# Nanobody variants against a bacterial DUF433 domain-containing protein

Target, a bacterial DUF433 domain-containing protein (possibly a single domain of it): MRRFCHGNPVIRGTRLPVSIVVGSLAGGMTFENVQREYGISGDDIRAALKFAGELVEQEQHHPLPA

Starting nanobody (VHH): QVQLQESGGGLVQAGGSLRLSCTTSGFTSDNYTLSWFRQAPGEEREFVGAIFVIYRFTYYADSVKGRFTISRDNAKNTFYLQMNSLKTEDTAVYYCAALTNHYFPGRRTENHDYWGQGTQVTVSS

A model of the two together, with the target as the first chain:
């Protein structure tokens, strides 16, 4: 079950937003650092990345009306 | 306008406890991270811990994990840093800071939008 808090998806079974995981890695944290820092598993991180990637893939072009 | 102000610093003996406060104002929502940093003389600011406020999710630097706890007074816009089992190495100026963009990690100083002015904690042996 996906959980949303203020419109932000969280990792299932935690209160940690997906955006924090993605941003932490983008900011240079390793998988190990993220796991230790937030108390989540490597599978949680992979799930967060998969979800974020799916959202990016689903991004739609907004054509101008004819 | 967001403002942060620390208080509660002082002198304490090693092994003792101290509680710092961070009074907040001007936030329009709880969708931010409240972080604690510290800076010893001649050192760079060091991450202590943070709370992702709306989710009540806390995390800490390894050096303080198990000894320090962040909490919030829901009736007042005040966050606390409870510091137990204090060591002389904990001597520093302690700062609270706020990070409103959750894409970036709370451990890095440059990502924080707002800072308090700091409060001195001195742990004597």
């Amino acid at each position: 079950m996906r959980r949303f808090c203020h419109g932000n998806p969280v990792i299932r079974g935690t209160r940690l937003p997906v955006s924090i995981v993605v941003g932490s890695l983008a900011g240079g944290m390793t998988f190990e650092n993220v796991q230790r820092e937030y108390g989540i598993s490597g599978d949680d991180i992979r799930a967060a990345l998969k979800f974020a990637g799916e959202l990016v893939e689903q991004e739609q072009h907004h054509p101008l009306p004819a | 306008q967001v403002q942060l102000q620390e208080s509660g610093g002082g002198l304490v003996q090693a092994g003792g406890s101290l509680r710092l406060s961070c009074t907040t104002s001007g936030f329009t929502s709880d969708n931010y991270t409240l972080s604690w940093f510290r800076q010893a003389p001649g050192e760079e600011r060091e991450f202590v811990g943070a709370i992702f406020v709306i989710y009540r999710f806390t995390y800490y630097a390894d050096s303080v994990k198990g000894r320090f706890t962040i909490s919030r007074d829901n009736a007042k816009n005040t966050f606390y840093l409870q510091m137990n089992s204090l060591k002389t190495e904990d001597t520093a100026v302690y700062y609270c800071a706020a990070l409103t963009n959750h894409y970036f990690p709370g451990r890095r100083t440059e990502n924080h939008d707002y800072w308090g002015q700091g409060t001195q904690v001195t742990v004597s042996s």

The site on the target included helical residues (Ser19, Ile20, Gly23, Ser24, Arg36, Glu37 and Tyr38), the strand residue Asn8, and loop residues (His6, Thr14 to Pro17, and Met29). All structures and effects described here came from a computer model's assessment of the interface, and none was measured.

Each variant carried one swap in the nanobody and was compared with the reference, the best design up to that point. Numbering runs sequentially along each chain and follows no antibody scheme.

## 1. p.Gly106Ala

This CDR3 swap left computed binding about level. The starting nanobody could not be placed reliably on the target, and the new alanine found no consistent partner there. The starting design remained the reference.

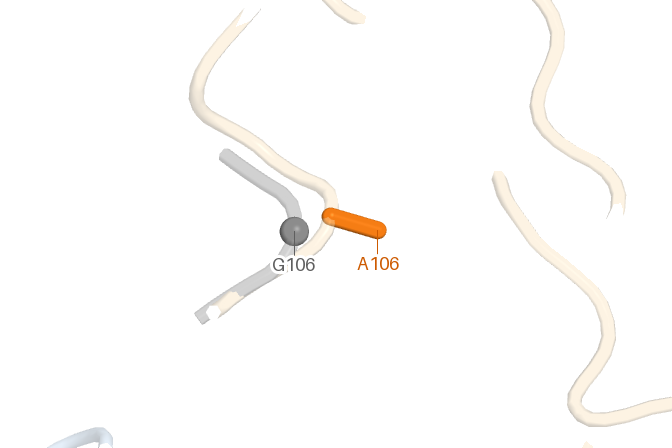
The p.Gly106Ala swap, with the old residue in gray and the new in orange; target residues, blue in close-ups, were too distant to draw. Only one of the repeated predictions is pictured each time, with dashes for its possible hydrogen bonds; the text follows the consensus of the predictions, so the two can differ.

## 2. p.Phe57Tyr

Adding a hydroxyl to this CDR2 ring was disfavored by the calculation. Neither design had a dependable binding orientation, so contacts could not explain the decline, and the swap was dropped.

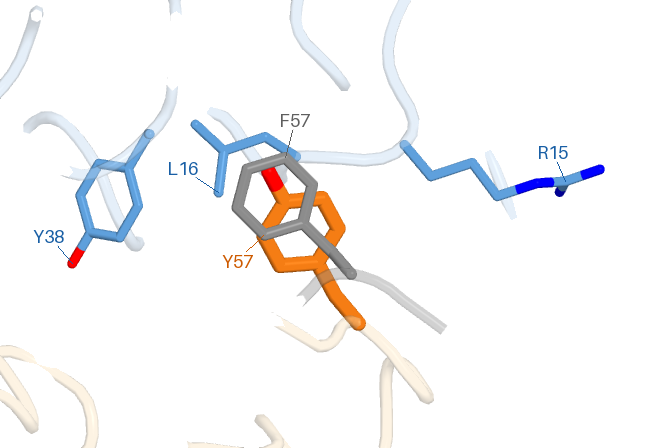
The p.Phe57Tyr swap with target Arg15, Leu16 and Tyr38.

## 3. p.His102Ile

Isoleucine at this CDR3 position was expected to enhance affinity. The previously uncertain complex now had a defined arrangement, with Ile102 resting against target Ile20. A branched hydrocarbon probably suited that nonpolar neighbor better than a polar imidazole. This variant became the reference.

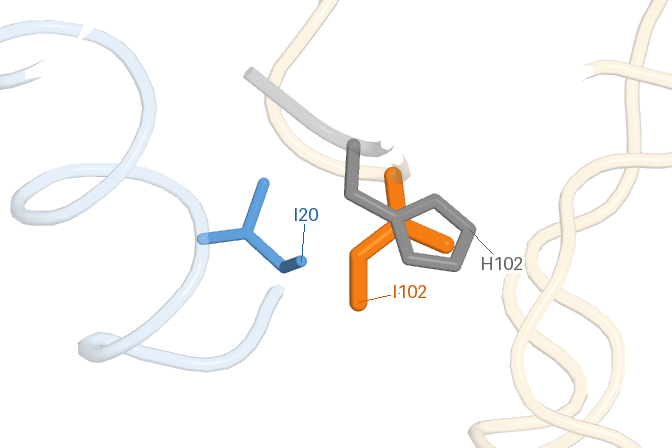
The p.His102Ile swap beside target Ile20, with the old binder superimposed on the new pose.

## 4. p.Phe52Ile

Computed binding went up with this CDR2 swap, which was carried forward. Phe52 had touched target Ile20 and Tyr38, whereas Ile52 touched only Ile20. Nanobody Tyr55 also gained a hydrogen bond to target Ser19, suggesting that the smaller side chain let the loop settle more favorably.

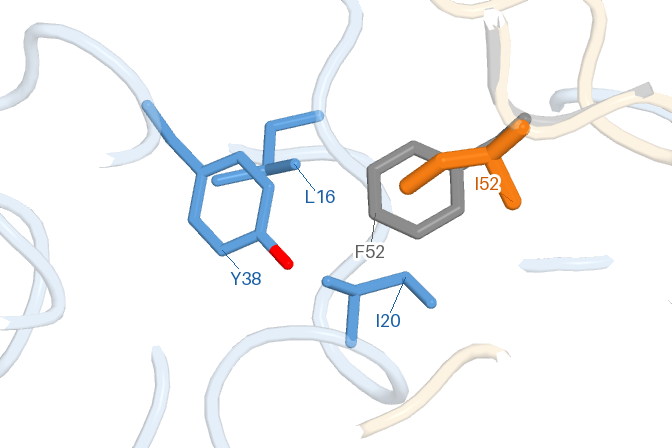
The p.Phe52Ile swap with target Leu16, Ile20 and Tyr38.

## 5. p.Phe57Tyr

On the p.Phe52Ile/p.His102Ile background, tyrosine at 57 was favored by the calculation and joined the reference. It preserved the phenylalanine's contacts with target Arg15, Leu16 and Tyr38 and also reached Pro17. The same swap had been disfavored in variant 2, so its value seemed to depend on the nanobody already being seated on the site.

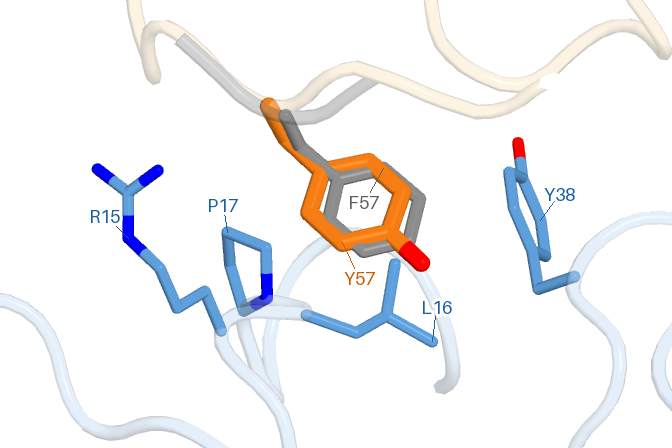
The p.Phe57Tyr swap among target Arg15, Leu16, Pro17 and Tyr38.

## 6. p.Arg107Leu

This CDR3 swap was expected to reduce affinity sharply and was discarded. Arg107 had lain against target Glu37, with hydrogen bonds involving the backbone of each residue. With leucine, the model no longer settled on a placement. Losing the long, positively charged hydrogen-bond donor beside an acidic residue was a plausible cause.

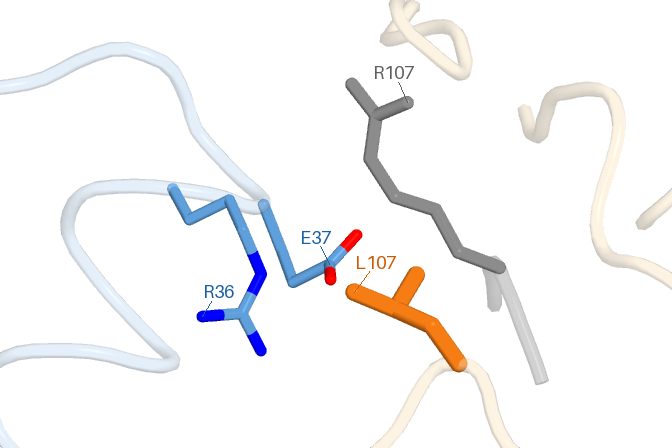
The p.Arg107Leu swap with target Arg36 and Glu37.

## 7. p.Pro105Leu

Leucine at this CDR3 position sent computed binding down, so proline stayed. Pro105 had sat against target Met29 and Glu37, and leucine touched both as well as Asn33. The wider contact brought no benefit, perhaps because the extra bulk fitted poorly against this surface.

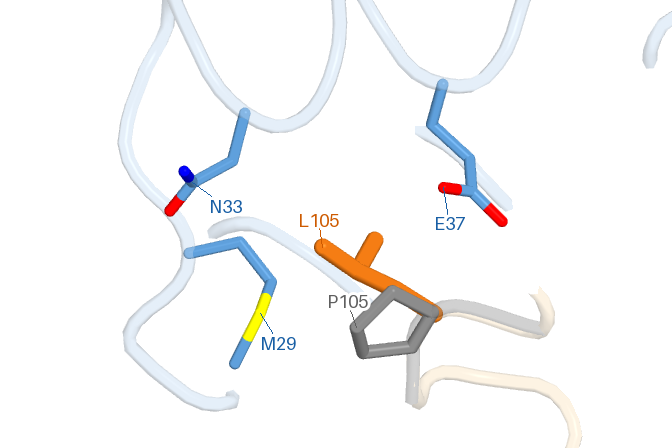
The p.Pro105Leu swap with target Met29, Asn33 and Glu37.

## 8. p.Pro105Ser

The calculation was essentially indifferent to serine here, and the reference was unchanged. Proline's packing against target Met29 and Glu37 gave way to a hydrogen bond with Glu37. A small polar residue could apparently compensate, which argued that the rigid proline ring was not essential.

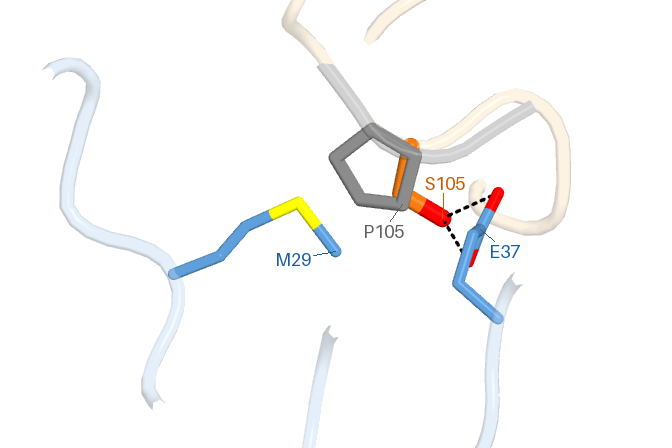
The p.Pro105Ser swap beside target Met29 and Glu37.

## 9. p.Tyr59Val

Valine at this CDR2 position was strongly disfavored by the calculation. Tyr59 had hydrogen-bonded to target Glu37 and leaned on both Glu37 and Tyr38, while the variant lacked a reliable binding mode. Valine has neither the reach nor the hydroxyl of tyrosine, and either loss may have mattered. Tyr59 was retained.

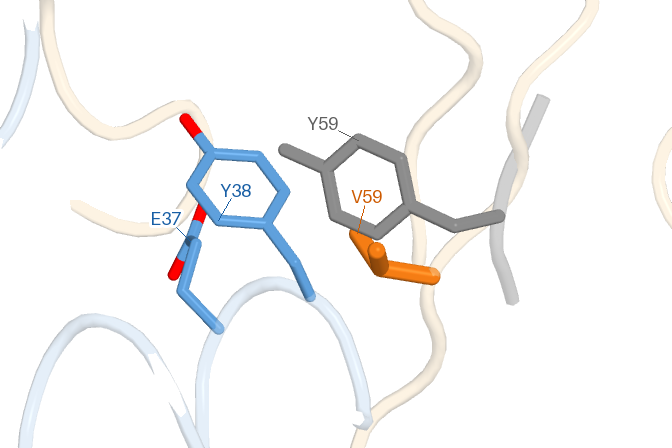
The p.Tyr59Val swap with target Glu37 and Tyr38.

## 10. p.Arg56Asp

Computed binding went down steeply with this charge reversal in CDR2, and it was not kept. Arginine and aspartate alike only grazed target His6 and Arg15, so the contacts did not explain the loss.

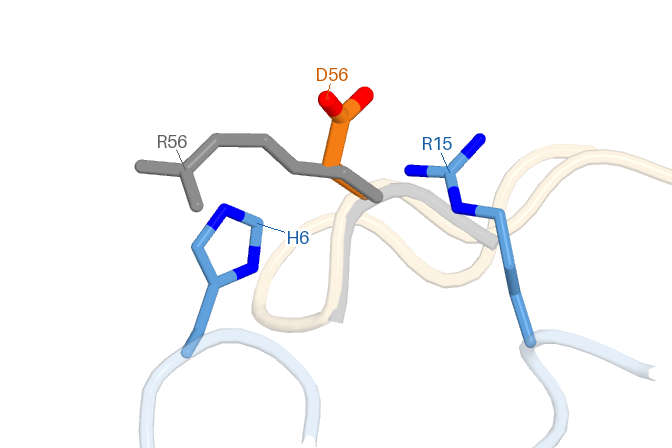
The p.Arg56Asp swap near target His6 and Arg15.

## 11. p.Pro105Tyr

Tyrosine at 105 was expected to reduce affinity greatly and was set aside. Where proline had fitted against target Met29 and Glu37, the large ring left the whole placement uncertain. The series suggested a size limit: serine was tolerated, leucine was costly, and tyrosine was far more so.

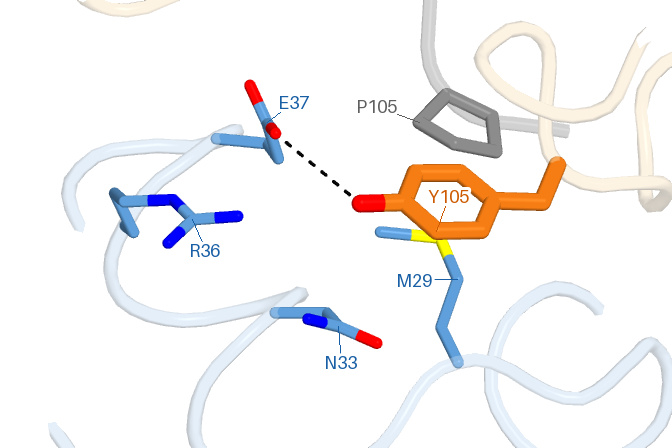
The p.Pro105Tyr swap with target Met29, Asn33, Arg36 and Glu37.

## 12. p.Gly106Ala

Added to p.Phe52Ile/p.Phe57Tyr/p.His102Ile, alanine at 106 raised computed binding and entered the reference. Glycine and alanine both made a backbone hydrogen bond to target Glu37, so the position gained no new partner. Alanine restricts backbone motion and may have steadied a loop that was now engaged. That would also fit its lack of effect in variant 1, where it had no lasting contact.

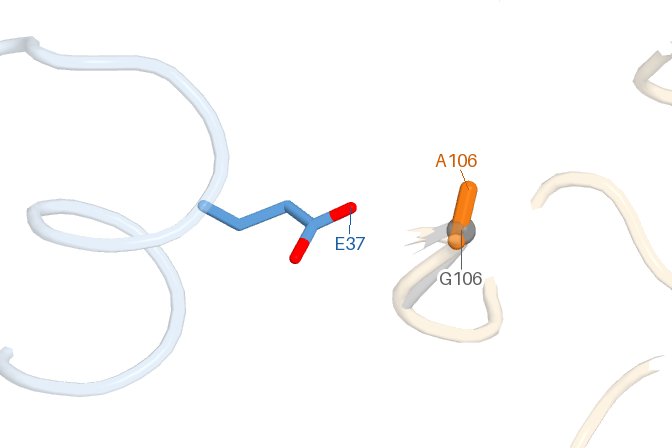
The p.Gly106Ala swap beside target Glu37.

## 13. p.Arg56Leu

Leucine at 56 left predicted affinity about the same and was not adopted. Like arginine, it merely brushed target His6. A salt bridge present in the reference, between nanobody Arg107 and target Glu37, disappeared without evident cost, suggesting that this ion pair was dispensable.

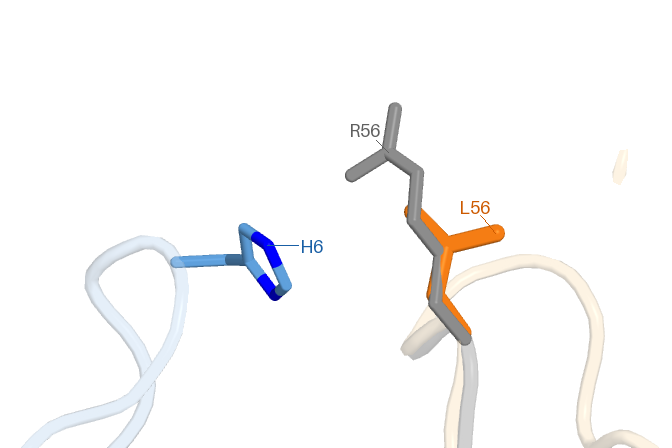
The p.Arg56Leu swap near target His6.

## 14. p.Arg107Tyr

The calculation heavily disfavored tyrosine at 107, so arginine stayed. Arg107 had hydrogen-bonded to the backbone of target Arg36 and Glu37, and had also held Glu37 through its own backbone, close packing and the salt bridge. The variant could not be positioned with confidence. Since leucine had fared similarly, arginine's ability to reach and bond to the target backbone probably mattered.

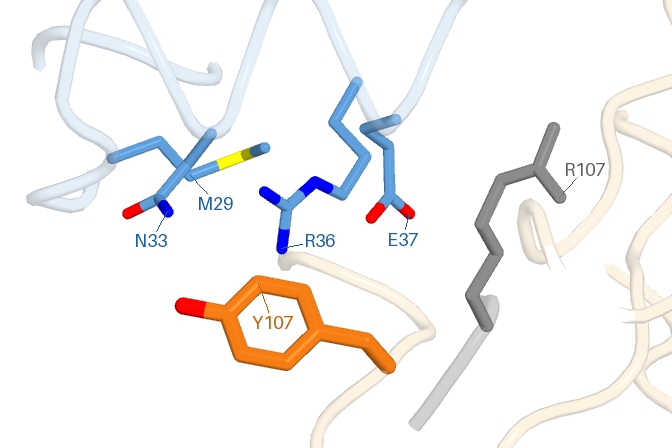
The p.Arg107Tyr swap with target Met29, Asn33, Arg36 and Glu37.

## 15. p.Tyr103Met

Computed binding fell a long way with methionine at this CDR3 position, and the swap was rejected. The backbone hydrogen bond to target Ser24 and the contact with Gly23 survived, but the contact with Ile20 did not. Nanobody Tyr57 also lost touch with target Pro17. A flexible chain seemed a poor substitute for a flat ring spanning this helical surface.

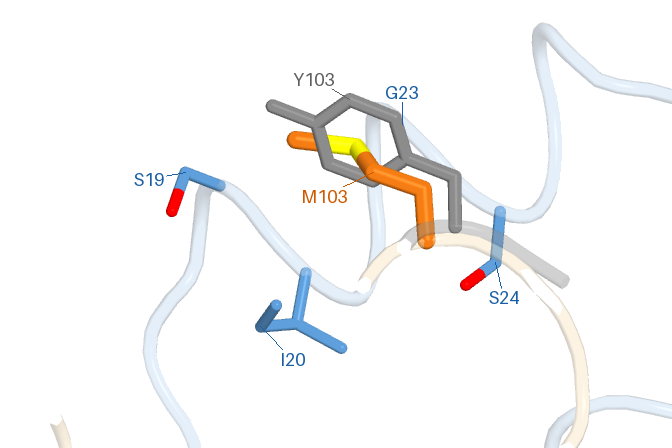
The p.Tyr103Met swap with target Ser19, Ile20, Gly23 and Ser24.

## 16. p.Tyr103Trp

Tryptophan at 103 was expected to reduce affinity, though less severely than methionine. It too kept the links to target Gly23 and Ser24 while losing Ile20, and nanobody Tyr57 parted from target Tyr38. An aromatic face may have made up for some of the loss, but tyrosine apparently fitted better and was retained.

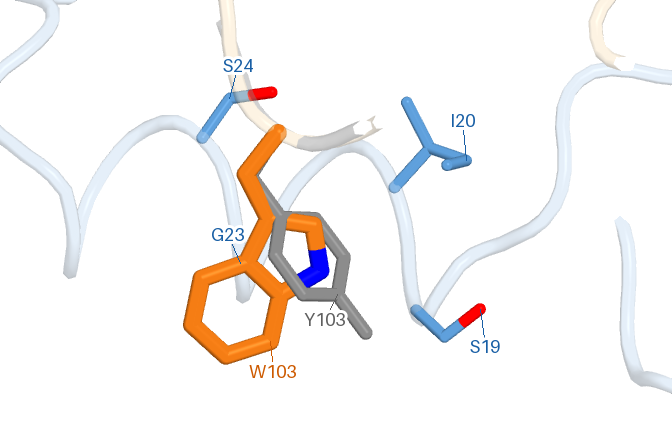
The p.Tyr103Trp swap with target Ser19, Ile20, Gly23 and Ser24.

## 17. p.Arg56Asp

With Ala106 in place, aspartate at 56 made no appreciable difference to computed binding, and the reference stood. Arginine had been marginally in contact with target His6, and aspartate had no persistent partner. The contacts did not explain the contrast with the large loss in variant 10, whose background differed only at 106.

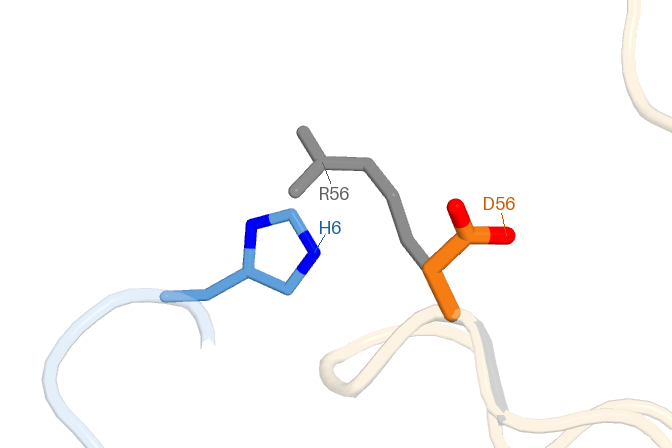
The p.Arg56Asp swap with target His6.

## The best design and what the target wants

The best design was variant 12, p.Phe52Ile/p.Phe57Tyr/p.His102Ile/p.Gly106Ala. Its computed binding was far above that of the start, and its interface was predicted with confidence.

Final sequence: QVQLQESGGGLVQAGGSLRLSCTTSGFTSDNYTLSWFRQAPGEEREFVGAIIVIYRYTYYADSVKGRFTISRDNAKNTFYLQMNSLKTEDTAVYYCAALTNIYFPARRTENHDYWGQGTQVTVSS

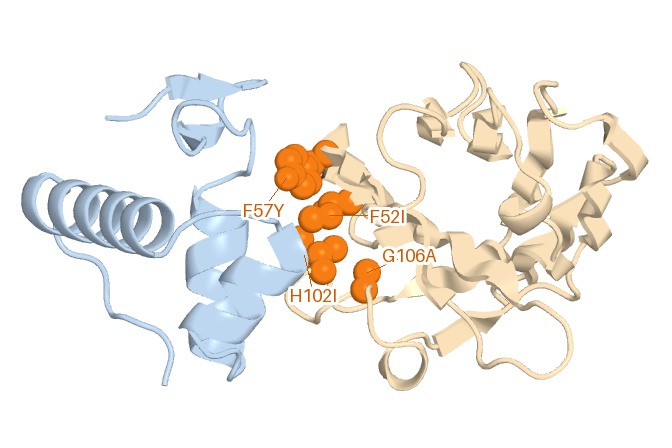
The whole final complex, with the target in pale blue, the nanobody in pale orange and side chains that differ from the start as orange spheres.

The predictions favored nonpolar and aromatic cover around target Ile20, supplied by nanobody Ile52, Tyr55, Ile102 and Tyr103. Isoleucine was preferred over phenylalanine at 52 and over histidine at 102, and tyrosine over both methionine and tryptophan at 103. Tyr55, which was never varied, also met target Asn8 and Pro17 and hydrogen-bonded to Ser19. Once the nanobody was seated, tyrosine at 57 was favored against target Arg15 to Pro17 and Tyr38.

Around target Glu37, the predictions favored hydrogen-bonding partners: tyrosine at nanobody position 59, arginine at 107, and the backbone of an alanine at 106. Position 105 called for a compact residue such as proline or serine.

By these predictions, the swaps to avoid were those that added bulk at 105 or replaced Tyr59, Tyr103 or Arg107. Nanobody position 56 contributed little direct contact, although aspartate there was tolerated in only one background. Swaps at 56, 57 and 106 all changed outcome between backgrounds, so a computed effect is worth rechecking whenever the rest of the interface has changed.